# Side-chain edits in a nanobody against an SMI1/KNR4 family protein

The starting design was a 123-residue nanobody that sat with CDR2, CDR3 and part of its framework against a patch of strands and loops on an SMI1/KNR4 family protein. All structures and binding changes here came from computer predictions of the interface, not from measurements.

Target sequence: MNEHWMNEQLIGINCLQKNDGTIIIFNCFSYSTENKKQHFCVPVCDTTVESIEKYNDDIWTYFEKFSNEIIIDNKFKIYGGEGSMGNEGFIACVDLSDNLLWAIFLTDSNPFYKIEFENNQILAYSSNNLLYKINFSHPERIDIEYKEWS

Starting nanobody: EVQLVESGGGLVQPGGSLRLSCAASGFTLSEYAMSWVRQAPGKGLEWIGVIFKRGNADYNPSLKSLVTISRDNSKNTLYLQMNSLRAEDTATYYCARRARPPYDDSPFGMDIWGQGTTVTVSS

Co-folded model of the target and the binder:
């Protein structure tokens, strides 16, 4: 995991990927209710990097960080950025030495260009006006809502 | 005036190679992620790949063995090298600049598109 992170690569599927090689696969979907489209990313299975690499080719994708980072508890840094396609985005948590602790990669989130932190939640802003609220202690727990642009 | 102009398209035989060019003006190409996209007749847009600001590239897995994206910053020009071309590679090829967020929905997150150059692969 960390070797790929240092080479600016992540596993390019809807998942939470951790430094110890564990992976939580998300199902990301939307549906309309009344006058609103609602978005979800929910955990559906656990796997490992080893298992995915065994059964799949070409799973690693390049990414690019946006320049804004936040520091949490003087122990962690959070980055947001983009994947190779313009509709992909990621959020990464690293230690102060830039070693990866975990990352969320999402294939249809759009890039995460702004990151904030409050109430033990990472607030990640997608370029298509969605706000992803990620539980810092349990990053597989994601709430998604619309944000109007100022 | 921000502008992208593709060139280098034409008729090529199956198995042949072709290099497309995309001249950028009105902005510095290396300050943006840049992509190639194609559209076969009667089909939707197909993303080919990206070159990031720092110069590394990534590709659609189905096309990765056939294409290479590069750029020449001194000429402000983006390139698409295509090899081992097949009839199904017949398409109009566009270069495009990735938009800076925030933005409304756009195909593959691109804000500036060229007019395209047509490649026809036929014996």

Numbering is sequential along each chain, not by an antibody scheme. In CDR2, F52 lay against target Y62, F63, E64, G83 and S84, while R54 paired with target E8 and E64. In CDR3, R98 reached target E82, and P101 and P102 rested on target Y113. Each round edited the template, meaning the best design up to that point.

## CDR2 and CDR3 across the target surface

Round 1 combined N56→P in CDR2 with D104→W in CDR3, and no real effect on affinity was expected. Proline turned a glancing contact with target Y62 into packing, tryptophan reached target W149 where aspartate had no regular partner, and binder K53 gained a salt bridge to target E64. The extra contacts brought no clear benefit, so the template stayed.

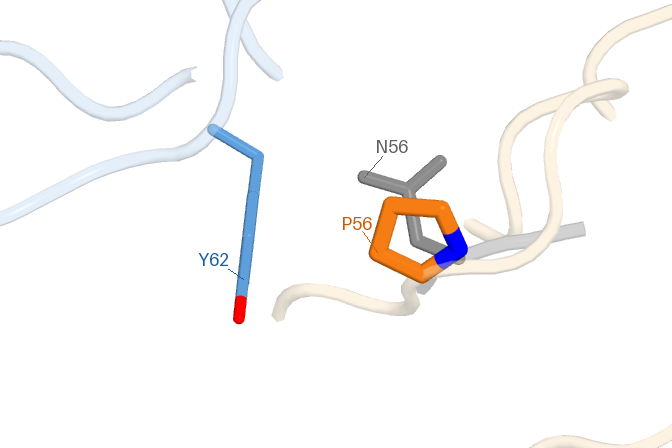
N56→P beside target Y62, with the old side chain gray, the new one orange and the target blue. The close-ups each come from a single predicted structure, whose polar contacts are dashed; the discussion ignores those that don't recur across predictions.

In round 2, the F52→W, R98→G and P101→I variant was predicted to bind far less tightly than the template. It could not be placed reliably, so its contacts were unknown. Tryptophan may have crowded the F52 site, glycine could not replace the salt bridge to target E82, and isoleucine may have disturbed the fit against target F66, Y113 and S127.

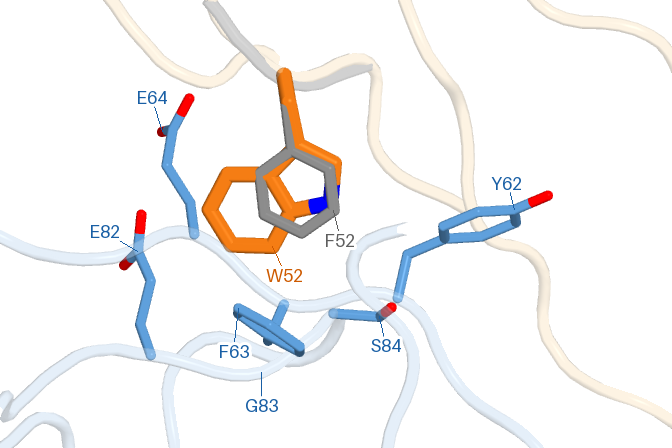
F52→W laid onto the earlier pose, among target Y62, F63, E64, E82, G83 and S84.

Round 3 tried F52→D with D104→G, and the computed verdict was much worse binding. Again no dependable pose emerged. Swapping an aromatic ring for a carboxylate beside target E64 plausibly cost packing and added repulsion, though glycine may also have loosened CDR3.

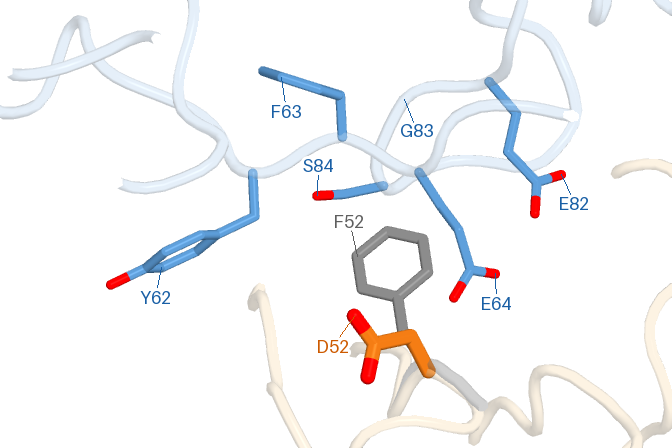
F52→D laid onto the earlier pose, near target Y62 to E64 and E82 to S84.

## CDR1 beside the target's glutamates

Once A33→P was introduced in round 4, the nanobody became a tighter predicted binder and the new template. Alanine had grazed target E82, proline grazed E64 as well, and binder K53 gained a backbone hydrogen bond to target E64. With so little direct contact, proline may have helped by shaping the loops.

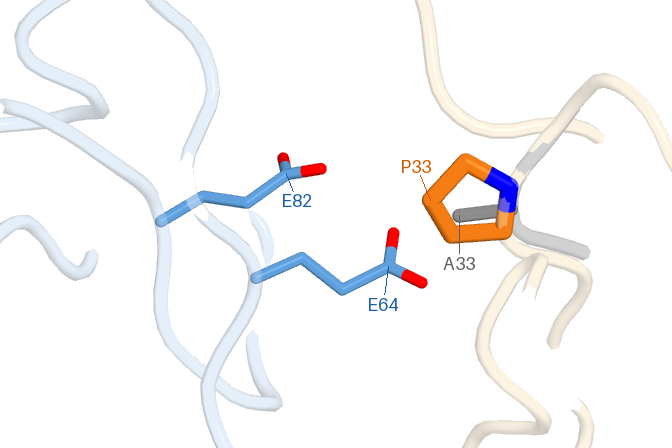
A33→P near target E64 and E82.

## Around target S127 and Y62

Round 5 made Y103→I in CDR3, and the expected effect on affinity was beneficial. Tyrosine had packed against target S127 and hydrogen-bonded to the backbones of G86 and S127, whereas isoleucine only brushed target N110 and S127. CDR2 also lost contacts with target G83 and E64. However, binder R100 gained salt bridges to target E64 and E82, and binder P102 met target F66, suggesting that CDR3 had settled more favorably. The edit was kept.

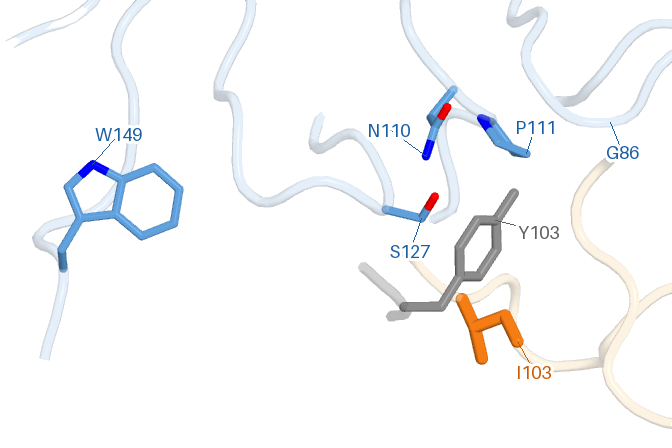
Y103→I among target G86, N110, P111, S127 and W149.

In round 6, the F52→L and D104→P variant was modelled as binding more tightly, and it became the template. Leucine held target Y62 and E64 but let go of S84. Proline traded aspartate's packing against target N128 for light contacts around it. Binder K53 regained target E64, and binder N56 hydrogen-bonded to target E8. This round alone could not divide the credit.

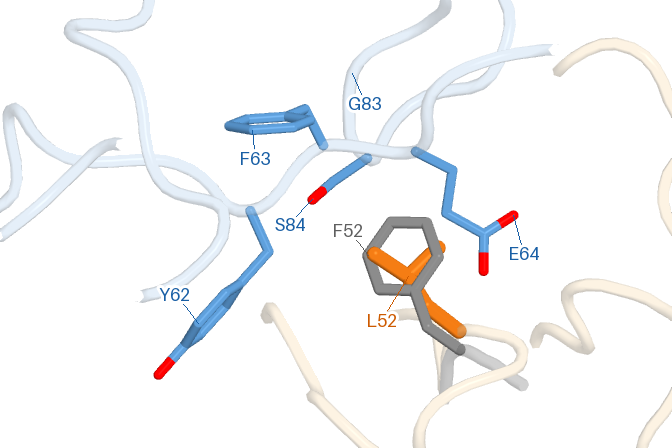
F52→L beside target Y62, F63, E64, G83 and S84.

## Around the target's E82 to G86 stretch

Round 7 put R98→H and G109→N into CDR3, and predicted binding worsened sharply. Arginine had supplied a salt bridge to target E82 and a hydrogen bond to the S84 backbone, while glycine had skimmed target G86. Both new residues hydrogen-bonded to E82, but the pose shifted and CDR2 lost contacts with target E64 and E8. Shorter, largely neutral groups apparently made poor substitutes for arginine.

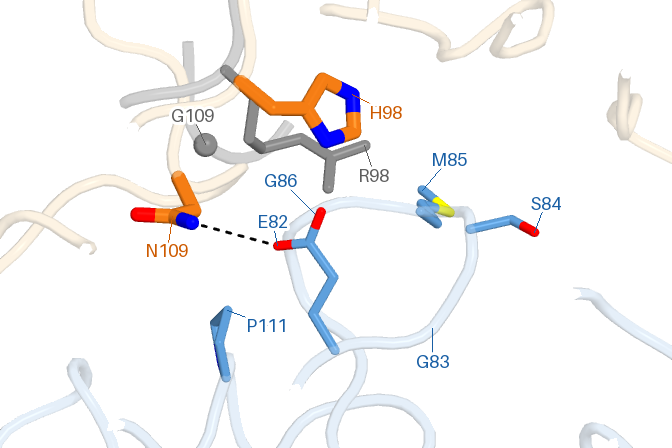
R98→H and G109→N beside target E82 to G86 and P111.

With D58→Y and I103→A in round 8, the nanobody became a far weaker predicted binder, with no trustworthy pose. Binder D58, in CDR2, had hydrogen-bonded to target T61, S84 and the Y62 backbone, an arrangement that bulky tyrosine was unlikely to reproduce. That seemed a likelier cause than trimming the lightly engaged I103, but neither edit was tested alone.

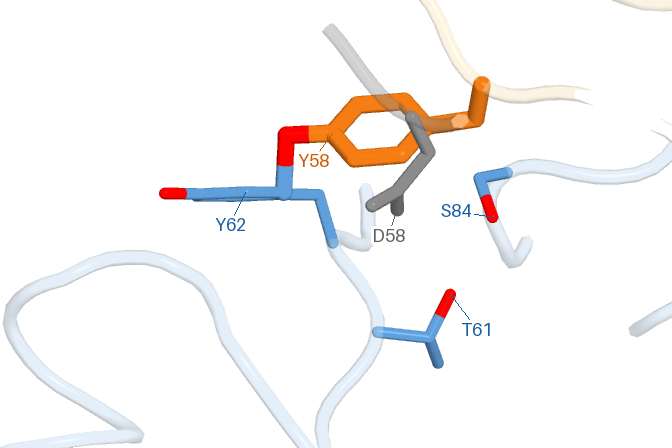
Binder D58→Y beside target T61, Y62 and S84.

Round 9 combined R98→L, P102→F and F108→I, with a strongly detrimental expected effect on affinity. The nanobody took a different pose, in which L98 had no lasting partner. Residue 102 left target F66, P111 and Y113 for target Y55 and N56, and residue 108 left target M85 for V44 and C45. These hydrophobic replacements seemingly failed to hold CDR3 at its site.

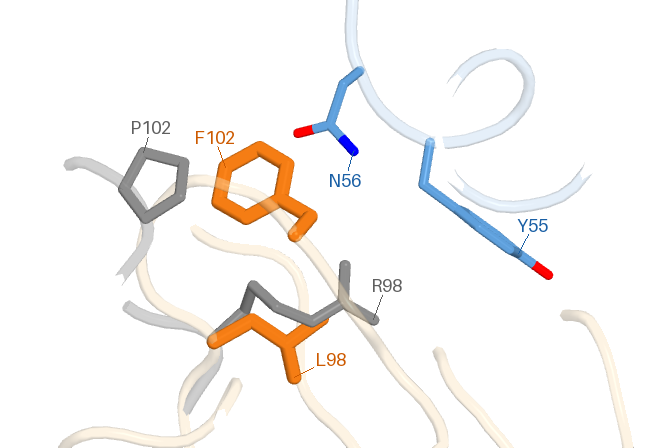
P102→F and R98→L with target Y55 and N56, the old binder laid onto the new pose.

## Charges around target E8 and E64

In round 10, the binder's N56→E and R100→K variant was computed to bind far less tightly than the template. Glutamate stayed against target Y62 but lost the hydrogen bond to E8, which it may have repelled. Lysine stayed against target F66 but lost arginine's salt bridges to E64 and E82. Binder K53 swapped its backbone hydrogen bond to target E64 for a salt bridge, which apparently did not compensate.

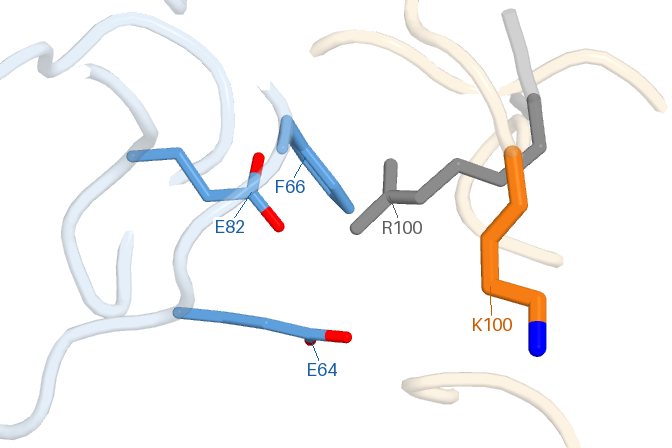
R100→K near target E64, F66 and E82.

Round 11 made P33→A, K53→R and M110→L, and predicted binding improved. R53 kept lysine's packing and backbone hydrogen bond to target E64 and added a salt bridge. A33 only grazed that glutamate, and binder residue 110 had no stable contact before or after. Binder R100 lost its salt bridges and its packing against target F66. R53 offered the simplest explanation, though it was not isolated. All three edits entered the template, undoing round 4's proline.

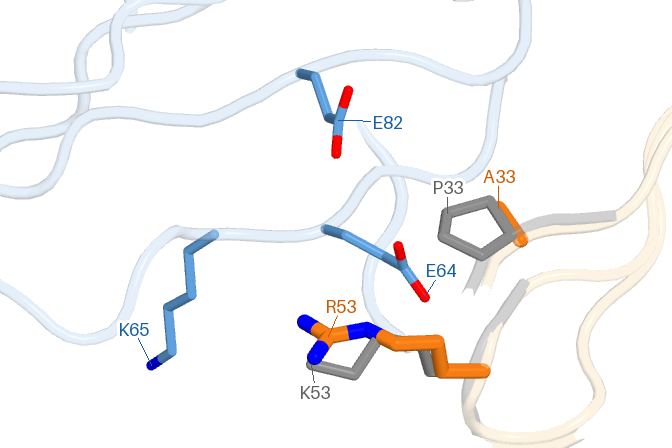
K53→R and P33→A near target E64, K65 and E82.

## Packing against target Y113 and Y62

Once P102→L was introduced in round 12, the nanobody became a much weaker predicted binder. Leucine met the same target residues as proline, namely F66, P111, Y113 and S127, and binder R100 even regained its bridge to target E82. The contacts did not explain the drop. Proline's compact ring or backbone restraint may have mattered.

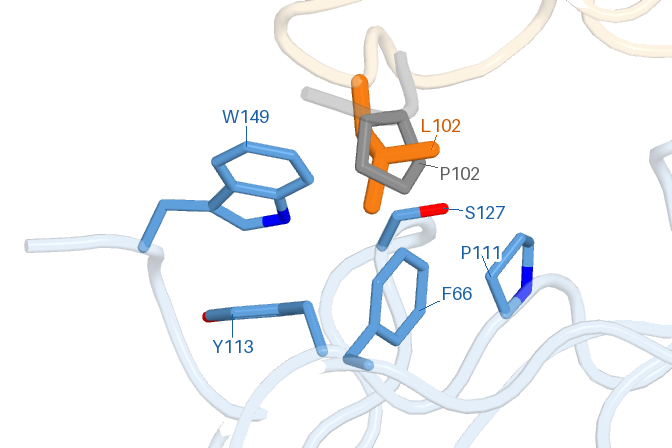
P102→L among target F66, P111, Y113, S127 and W149.

Round 13 tested L52→F alone, and the expected effect on affinity was detrimental. Phenylalanine kept target Y62 and E64 and added S84, while binder R100 returned to target F66. Leucine was therefore preferred despite touching less, perhaps because it fitted with less strain.

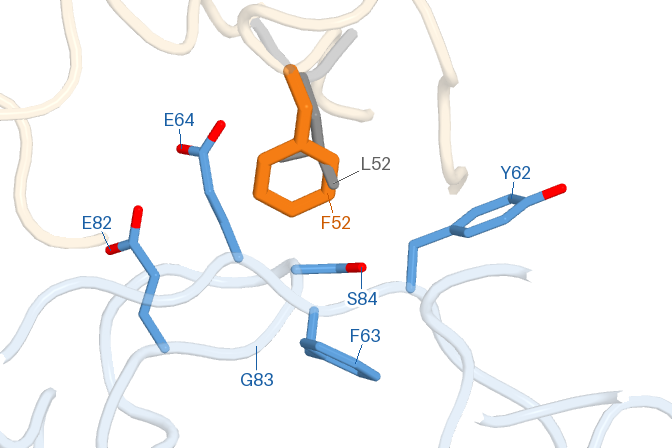
L52→F among target Y62, F63, E64, E82, G83 and S84.

In round 14, the P102→F variant was predicted to bind far less tightly than the template. Phenylalanine kept target P111 and S127 but exchanged F66 and Y113 for G86 and N110, and framework W47 lost target S84. Together with round 12, this suggested that hydrophobic bulk could not replace proline's shape.

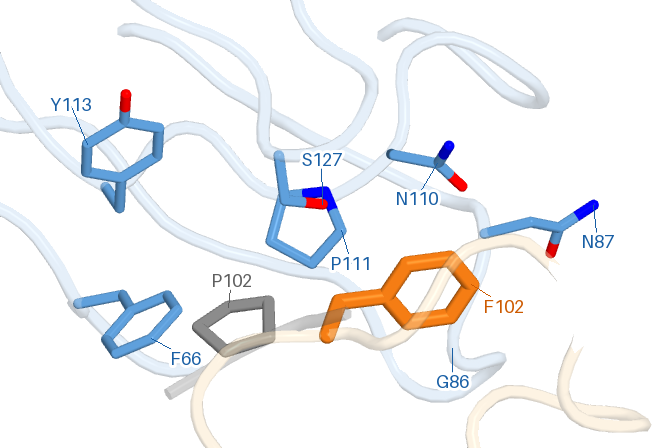
P102→F near target F66, G86, N110, P111, Y113 and S127.

Round 15 paired L52→F with P104→E, and the computed verdict was much worse binding. Phenylalanine again added target S84. Proline had brushed target N110, S127, N128 and N129, whereas glutamate brushed only N129. The drop exceeded round 13's, suggesting a further cost from P104→E, perhaps through a looser loop or added negative charge facing an acidic target.

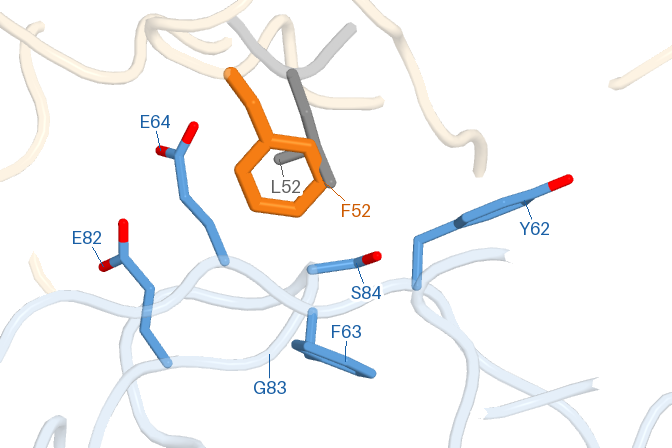
L52→F beside target Y62 to E64 and E82 to S84.

With L52→V and N56→Y in round 16, the nanobody became a far weaker binder in the model. Valine lost leucine's packing against target Y62 and E64, probably for lack of reach. Tyrosine kept target Y62 but gave up the hydrogen bond to E8. Packing was also lost between binder R53 and target E64, and between binder P102 and target Y113. Either edit could have been responsible.

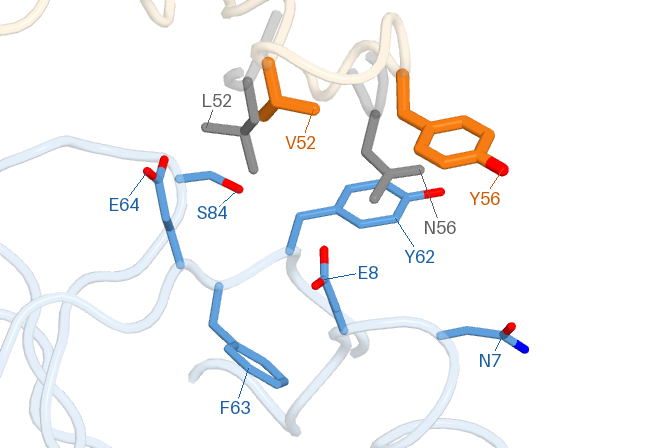
L52→V and N56→Y near target N7, E8, Y62, F63, E64 and S84.

## The whole interface

The best design came from round 11 and was predicted to bind far better than the start. It carried F52→L, K53→R, Y103→I, D104→P and M110→L.

Final nanobody: EVQLVESGGGLVQPGGSLRLSCAASGFTLSEYAMSWVRQAPGKGLEWIGVILRRGNADYNPSLKSLVTISRDNSKNTLYLQMNSLRAEDTATYYCARRARPPIPDSPFGLDIWGQGTTVTVSS

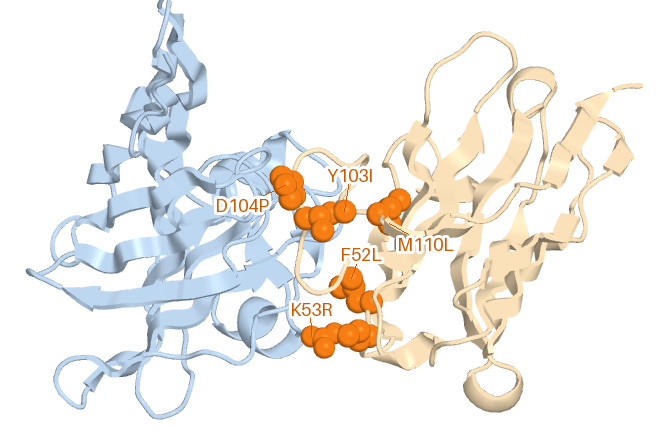
The final complex, with the target pale blue, the binder pale orange and side chains that differ from the start as orange spheres.

The predictions favored a binder that met the target's glutamates with arginines: R54 at E8, R53 at E64 and R98 at E82. Short polar residues supplied hydrogen bonds, from binder N56 to target E8 and from binder D58 to target T61, Y62 and S84. In the confidently modelled final pose, binder W47, V50 and F108 covered target S84 and M85, and framework K64 paired with the target's own D58.

Single edits supported leucine over phenylalanine at binder position 52, isoleucine over tyrosine at 103, and especially proline over larger hydrophobic residues at 102. Proline also looked preferable at 104. On the less direct evidence of combined edits, the predictions argued against replacing binder R98 or D58, putting very bulky or short side chains at 52, and adding acidic residues near target E8 and E64.